# Editing a nanobody against a DUF3303 domain-containing protein

The target is a DUF3303 domain-containing protein from Cytophagales.

Target sequence: MDLHTFKQLHQTEQGIRLAQAGHHLADRAEHGCRLQLFAFGDFYAEVWRLVGEERVLFINPFQNPAQLQPWLEAVQLPGEWA

Starting nanobody, numbered sequentially rather than by an antibody scheme: EVQLVESGGGVVQPGGSLRLSCAASGFTIRSAYMSWVRQAPGKGPEWVSSIRAYSDNTMYADSVKGRFTISRDNSKNTLYLQMNSLRPEDTALYYCAKDLRLDSPSGRSSQGTLVTVSS

Co-folded model of the target and the binder:
């Protein structure tokens, strides 16, 4: 399934497809939300929830790898560059 | 326990090539989403490339497309990054990661592997 087809699905179906065939990559927190990152097909999807809620707030599918950058900025790498 | 050990860095002139290696233990790299991430002096981490679990699907940052190639050798449980046409801007510490998880304290090389591109 490509990005354009995924974007046309209702949010409930998007969540089901990610749960069945998505590869969970990471978790992070932002502004009272908790986020999950998935790889799916040739694109990525962020799943947003309010902290303390199980209901999905929205799903942000994307293909541009630049959107991975926030997922890396919260991590301190162990090397010399501090 | 997951361990990743990067190697193959060094000093190279602009236009040169290097191949980085990432030896994995505690899991099978065929079954993992594997990535290369780099951090240049004074900058935050930058995603470089990924290869999907069980497939040949690869992705690259625009800054490295056409110059870098991610691959793996499942028989050696090792991830590679072939870097060609190197530029001074590629100077960084390079790290490999499982599932974009860079914060695993027991499963990662503490230093990454340093690539310096300078004339």
């Amino acid at each position: 399934m490509d990005l354009h087809t995924f974007k046309q699905l209702h949010q409930t179906e998007q969540g089901i497809r990610l749960a069945q065939a998505g590869h969970h990559l990471a978790d992070r927190a932002e502004h009272g939300c908790r986020l999950q990152l998935f790889a799916f097909g040739d694109f990525y999807a962020e799943v947003w929830r309010l902290v303390g809620e199980e209901r999905v707030l929205f799903i942000n599918p994307f293909q541009n790898p630049a959107q991975l950058q926030p997922w890396l900025e919260a991590v301190q790498l162990p090397g010399e560059w501090a | 326990e997951v361990q990743l050990v990067e190697s193959g860095g060094g000093v190279v002139q602009p236009g040169g090539s290097l191949r980085l290696s990432c030896a994995a233990s505690g899991f099978t790299i065929r079954s993992a989403y594997m990535s290369w991430v780099r951090q240049a002096p004074g900058k935050g981490p930058e995603w470089v490339s990924s290869i999907r679990a069980y497939s040949d699907n690869t992705m690259y940052a625009d800054s490295v497309k056409g110059r870098f190639t991610i691959s793996r050798d499942n028989s050696k449980n090792t991830l590679y990054l072939q870097m060609n046409s190197l530029r001074p801007e590629d100077t960084a510490l390079y790290y490999c990661a499982k599932d974009l998880r860079l914060d695993s304290p027991s499963g990662r090389s503490s230093q990454g592997t340093l690539v310096t591109v300078s004339s």

Every structure here is predicted, and every verdict on binding is computed from those structures rather than measured.

## Round 1: R101S, D103L and S104F

Is the variant with R101S, D103L and S104F predicted to bind more strongly than the starting design?

Result: Yes, it appears to bind far more strongly.

Binder S104 has no lasting contact, whereas F104 nestles among target L25, L37, W71, L72 and V75. Before and after, binder position 101 only grazes target L25, and 103 grazes target V75. The pose shifts: binder R52 gains a salt bridge to target D42, and binder Y33 loses its hydrogen bond to target Y44.

Covering a hydrophobic patch with an aromatic ring is a plausible source of the gain, though the replacements are not tested separately. All three carry forward into the parent, the best design so far.

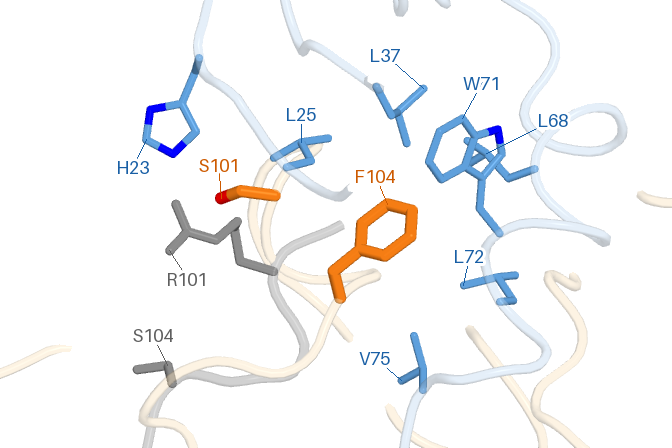
Binder S104F and R101S near target L25, L37, W71, L72 and V75, with old side chains gray, new ones orange and target residues blue. Dashes in these pictures mark polar contacts in a single prediction; a bond that most other predictions lack is treated as absent in the text.

## Round 2: Y33V, M59S and F104N

Do Y33V, M59S and F104N favour predicted binding or disfavour it?

Result: They disfavour it heavily.

Polar N104 keeps none of the hydrophobic contacts of binder F104, although binder L103 moves onto target L25, W71 and L72. Shortening binder M59 loosens its contact with target P65, and binder position 33 stays peripheral. Losing the ring may matter most, but the effects are entangled. The parent stays.

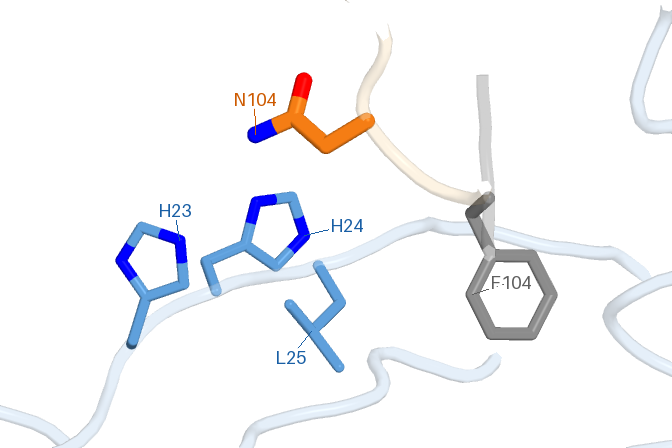
Binder F104N beside target H23, H24 and L25, with the parent overlaid on the new pose.

## Round 3: Y33H, L103N and R108P

Do Y33H, L103N and R108P reduce predicted binding?

Result: Yes, they reduce it greatly.

In the parent, all three residues make only glancing contact: Y33 with target Y44, Q63 and P65, L103 with target V75, and R108 with target P78. The variant cannot be placed reliably, so its contacts are unknown. A polar residue at 103 or a backbone-restricting proline could unsettle the binding loop. None is kept.

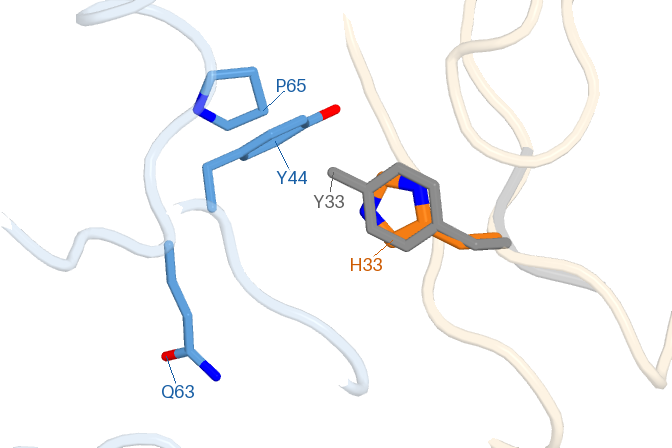
Binder Y33H, laid onto the parent's pose, near target Y44, Q63 and P65.

## Round 4: I29V

For predicted binding, is I29V better, worse or a tie?

Result: A tie.

Neither isoleucine nor the slightly smaller valine makes sustained contact with the target, which fits an unchanged outcome. The parent retains I29.

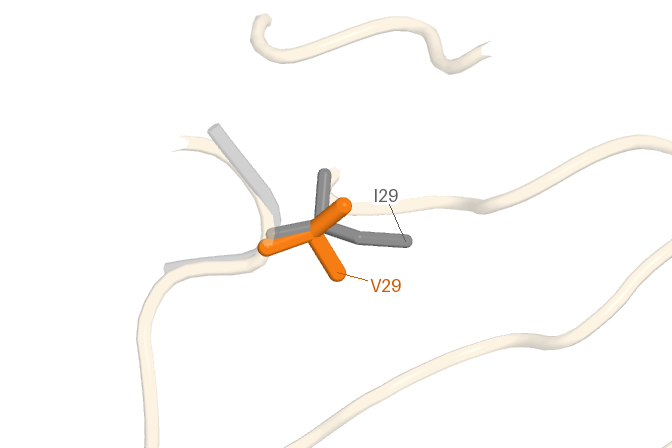
Binder I29V, with no target residue close enough to draw.

## Round 5: S101G, F104S and P105S

Is the variant with S101G, F104S and P105S expected to bind more strongly?

Result: No, it appears to bind far more weakly.

The parent's F104 lies in the hydrophobic patch around target W71, while its S101 brushes target L25 and its P105 has no regular partner. No dependable pose emerges for the variant. It plausibly loses both an anchor and loop stiffness, since adding glycine and removing proline each free the backbone. The parent is unchanged.

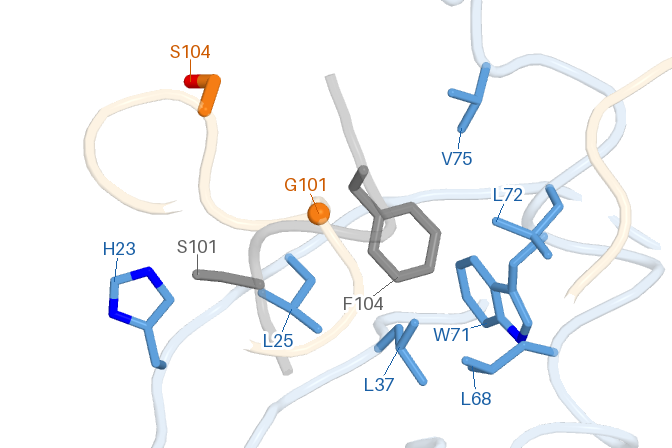
Binder F104S and S101G, laid onto the parent's pose, near target L25, L37, W71, L72 and V75.

## Round 6: R30S

Does R30S favour modelled binding or disfavour it?

Result: Neither, it seems.

Binder position 30 has no consistent target contact as arginine or serine, so its positive charge appears dispensable. R30 remains in the parent.

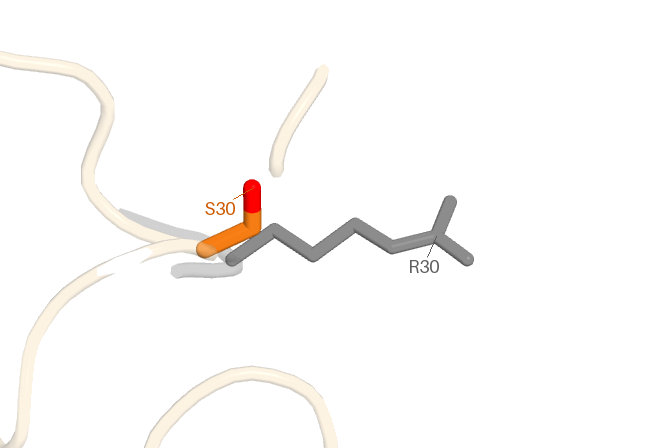
Binder R30S, with no target residue within drawing range.

## Round 7: L100F

Does L100F reduce computed binding?

Result: Yes, it reduces it.

Binder L100 rests against target A39, D42, F43 and Y44, with a backbone hydrogen bond to Y44. F100 instead contacts target Y44 and L68, and binder F104 loses its hold on target L37, W71 and V75. The bulkier ring may pull the rest of the loop out of place. Leucine stays.

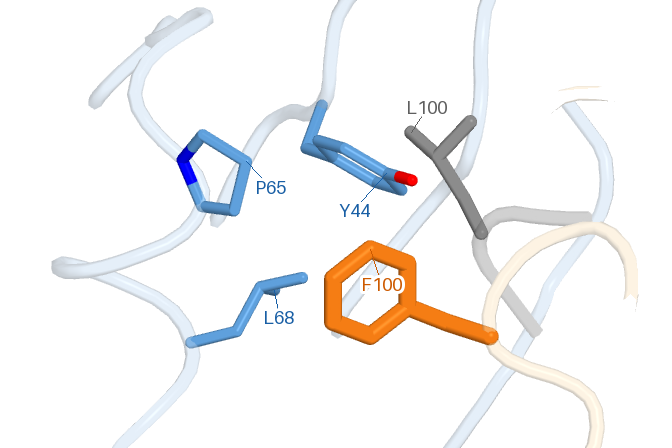
Binder L100F near target Y44, P65 and L68, with the parent overlaid on the new pose.

## Round 8: Y33E

Which tag fits the predicted binding of Y33E: better, worse or tie?

Result: Better.

Binder Y33 skims target Y44, Q63 and P65, while E33 skims only Y44. The larger changes are nearby: binder L100 moves from target A39, D42 and F43 to P65 and L68, and binder S101 settles against target L25.

Glutamate forms no salt bridge here, so the benefit may be indirect, perhaps letting L100 reach a more uniformly nonpolar surface. Y33E joins the parent.

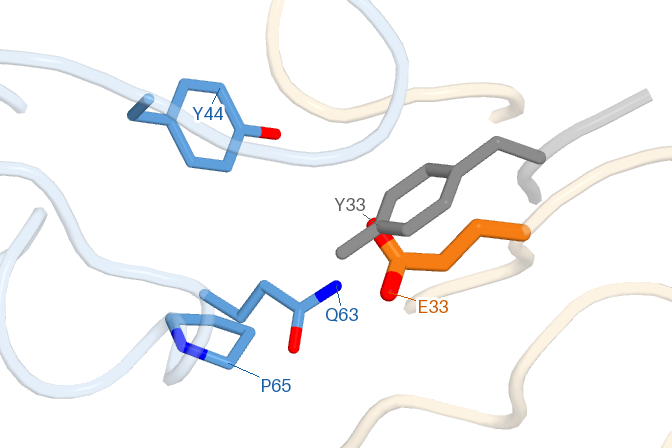
Binder Y33E beside target Y44, Q63 and P65.

## Round 9: S106G

Is the S106G variant predicted to bind more strongly than this new parent?

Result: No, it appears to bind much more weakly.

Binder S106 lightly touches target Q76, and glycine loses that contact. Along the loop, binder L100, S101 and F104 lose target P65, L25 and A26, respectively. New hydrogen bonds from binder E33 and R52 do not compensate. Serine may help shape the loop in a way flexible glycine cannot, and it is retained.

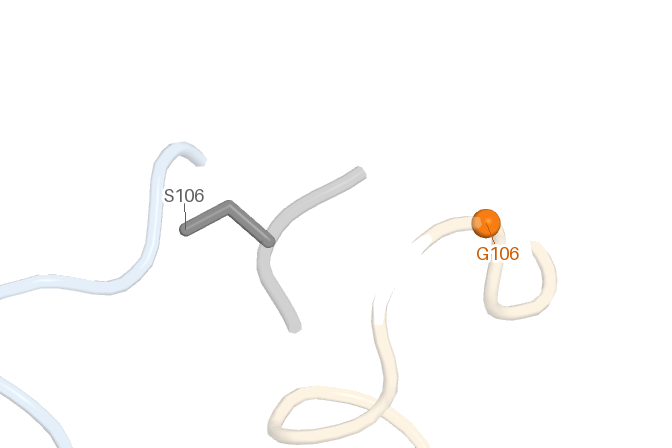
Binder S106G, with the parent overlaid on the new pose and no target residue near enough to show.

## Round 10: S50F, R52Y and S106Y

Are S50F, R52Y and S106Y expected to favour binding or disfavour it?

Result: They strongly disfavour it.

Binder F50 presses on target P65, which S50 only brushes. Binder Y52 contacts target Q63 and hydrogen bonds to its backbone, but the salt bridge to target D42 disappears. Binder position 106 still just reaches target Q76.

Binder P45 also loses target L72, and binder F104 loses target L37. The added rings may disturb more than they contribute, though this round cannot apportion blame. All are discarded.

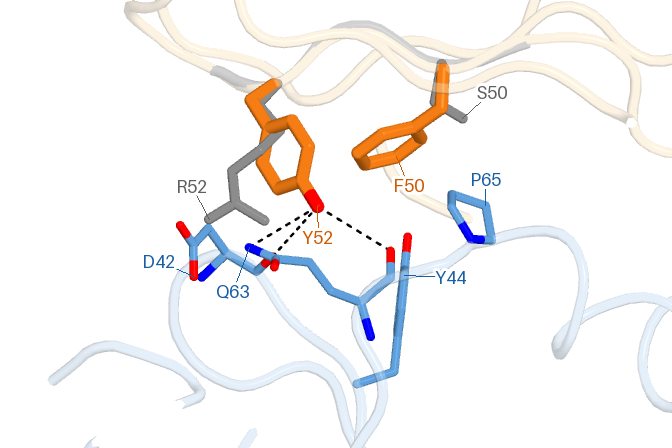
Binder R52Y and S50F near target D42, Y44, Q63 and P65, with the parent overlaid on the new pose.

## Round 11: S106Y

Does S106Y alone reduce predicted binding?

Result: Yes, sharply.

Tyrosine loses serine's faint contact with target Q76, and the pose shifts. Binder P45, W47 and L100 leave target V75, A66 and P65, respectively, while binder E33 gains target L25 and Y44. With both glycine and tyrosine faring poorly, the loop seems to need serine's small polar side chain here. The parent stands.

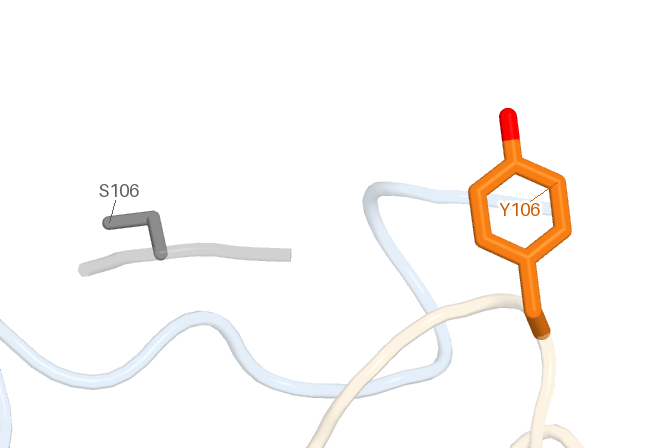
Binder S106Y, with the parent overlaid on the new pose and no target residue in range.

## Round 12: L103R

Is modelled binding with L103R better, worse or a tie?

Result: Worse, by a wide margin.

Binder L103 lies against target V75, whereas arginine finds no stable partner. The nanobody repositions, with its P45 losing target V75 and its W47 losing target A66 and a backbone hydrogen bond to target Q69. A charged side chain probably suits this nonpolar spot poorly. L103 is kept.

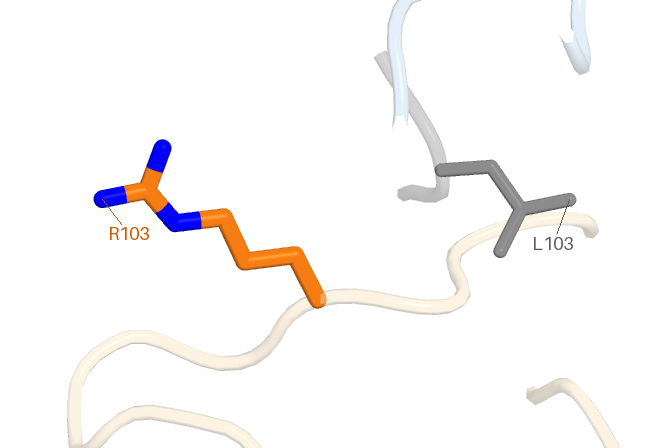
Binder L103R, with the parent overlaid on the new pose and no target residue close enough to appear.

## Round 13: L103I

Is the L103I variant predicted to bind more strongly?

Result: No, it appears to bind far more weakly.

Leucine's close contact with target V75 becomes a light brush with V75 and L77. Binder S101 also slips from target L25, and binder F104 from target L37. Isoleucine is similarly hydrophobic but branches nearer the backbone, so shape seems to matter as well as chemistry. The parent keeps leucine.

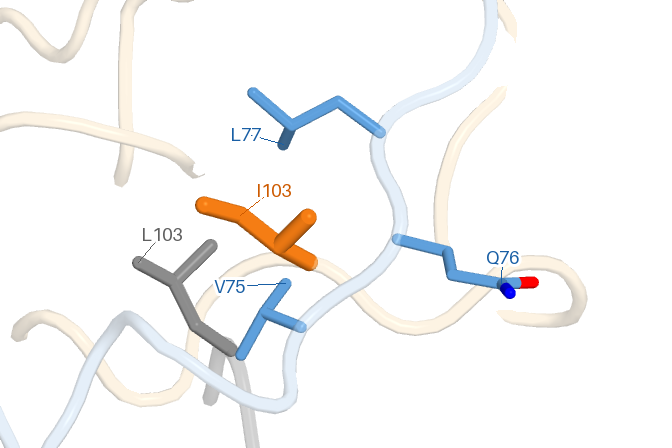
Binder L103I near target V75, Q76 and L77, with the parent overlaid on the new pose.

## Round 14: R52K, L100K and L103I

Do R52K, L100K and L103I favour computed binding or disfavour it?

Result: They disfavour it greatly.

The parent's R52 pairs with target D42, its L100 covers target P65 and L68, and its L103 meets target V75. The variant's placement is too uncertain for comparison. L103I is already costly alone, so the lysines cannot be judged individually. Nothing carries forward.

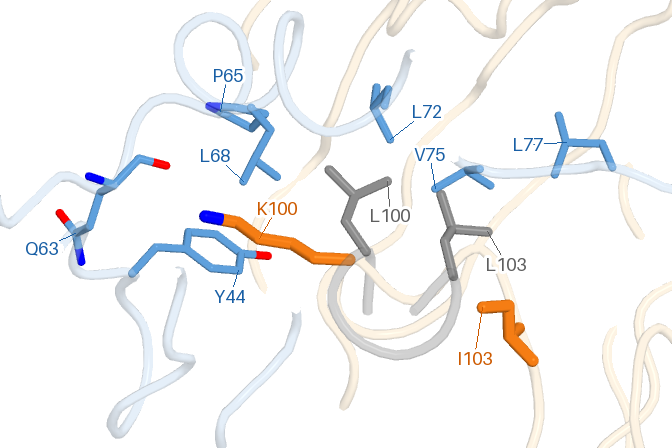
Binder L100K and L103I, laid onto the parent's pose, near target Y44, P65, L68, V75 and L77.

## Round 15: E33Y, L103D and F104S

Are E33Y, L103D and F104S expected to reduce binding?

Result: Yes, by a large amount.

Binder D103 and S104 give up the hydrophobic contacts of L103 and F104. The pose shifts, and binder Y33 goes from glutamate's marginal contact to lying against target H23, L25, A39 and Y44, hydrogen bonding to Y44.

This variant is simply the starting design plus R101S, so that replacement alone does not account for the gains. The parent stays.

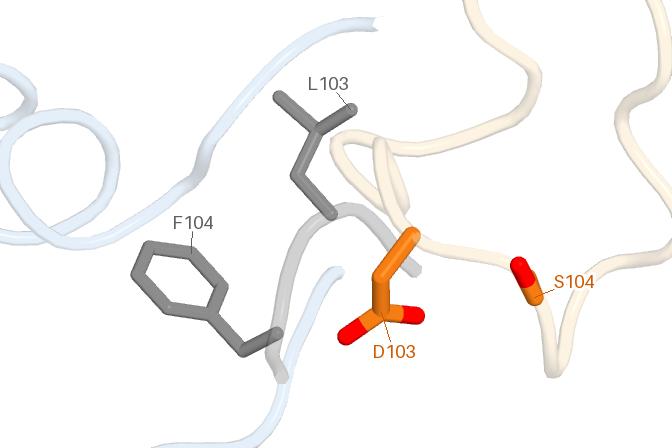
Binder F104S and L103D, with the parent overlaid on the new pose and no target residue near enough to draw.

## Round 16: L100Y, L103F and R108K

For predicted binding, is the variant with L100Y, L103F and R108K better, worse or a tie?

Result: Much worse.

The parent's two leucines cover target P65, L68 and V75, while its R108 has no persistent contact. The variant has no trustworthy pose, so contacts cannot explain the loss. Rings may fit badly at the leucine sites, as L100F suggests for one of them. The replacements are dropped.

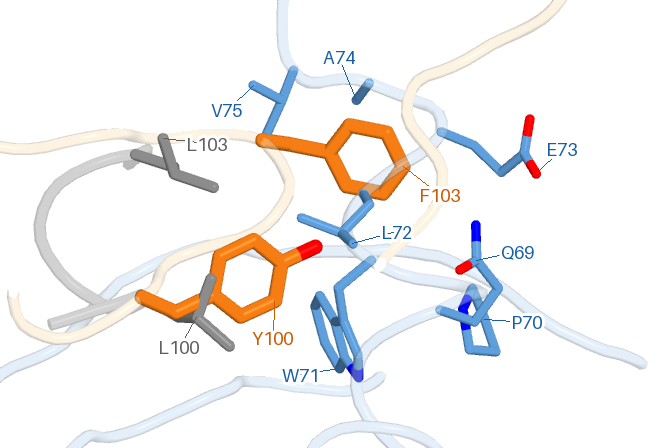
Binder L103F and L100Y, laid onto the parent's pose, near target residues Q69 through V75.

## What this target wants from a binder

The best design carries Y33E, R101S, D103L and S104F. It is predicted to bind far better than the start, with moderate confidence in its modelled interface.

Final sequence: EVQLVESGGGVVQPGGSLRLSCAASGFTIRSAEMSWVRQAPGKGPEWVSSIRAYSDNTMYADSVKGRFTISRDNSKNTLYLQMNSLRPEDTALYYCAKDLSLLFPSGRSSQGTLVTVSS

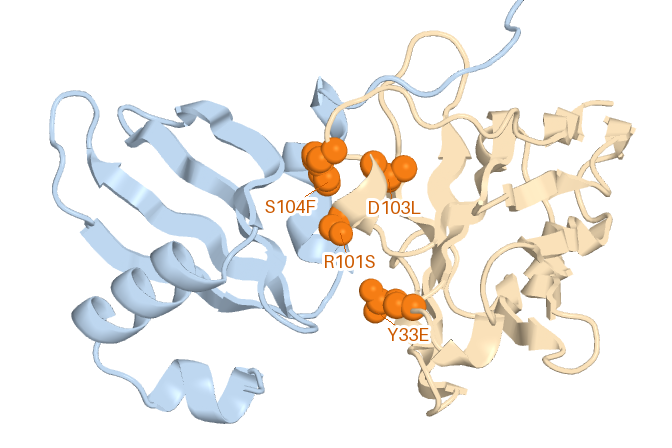
The whole final complex, with the target pale blue, the binder pale orange and side chains that differ from the start as orange spheres.

The predictions favour a closely fitted hydrophobic loop. Binder F104 supplies an aromatic ring for target L25, A26, L37, W71 and V75. Leucine suits binder position 103, against target V75, and position 100, against target P65 and L68.

Around that core, the favoured design has S101 against target L25 and a positive R52 paired with target D42. Glutamate is preferred at binder position 33 and serine at 106, probably for indirect reasons. Binder P45, W47, L93, Y95 and L114, never varied here, add mostly nonpolar contacts between target P65 and W81.

The predictions argue against arginine or isoleucine at binder position 103, phenylalanine at 100, glycine or tyrosine at 106, and combinations that make 104 polar. They favour keeping the loop seated over gaining hydrogen bonds elsewhere.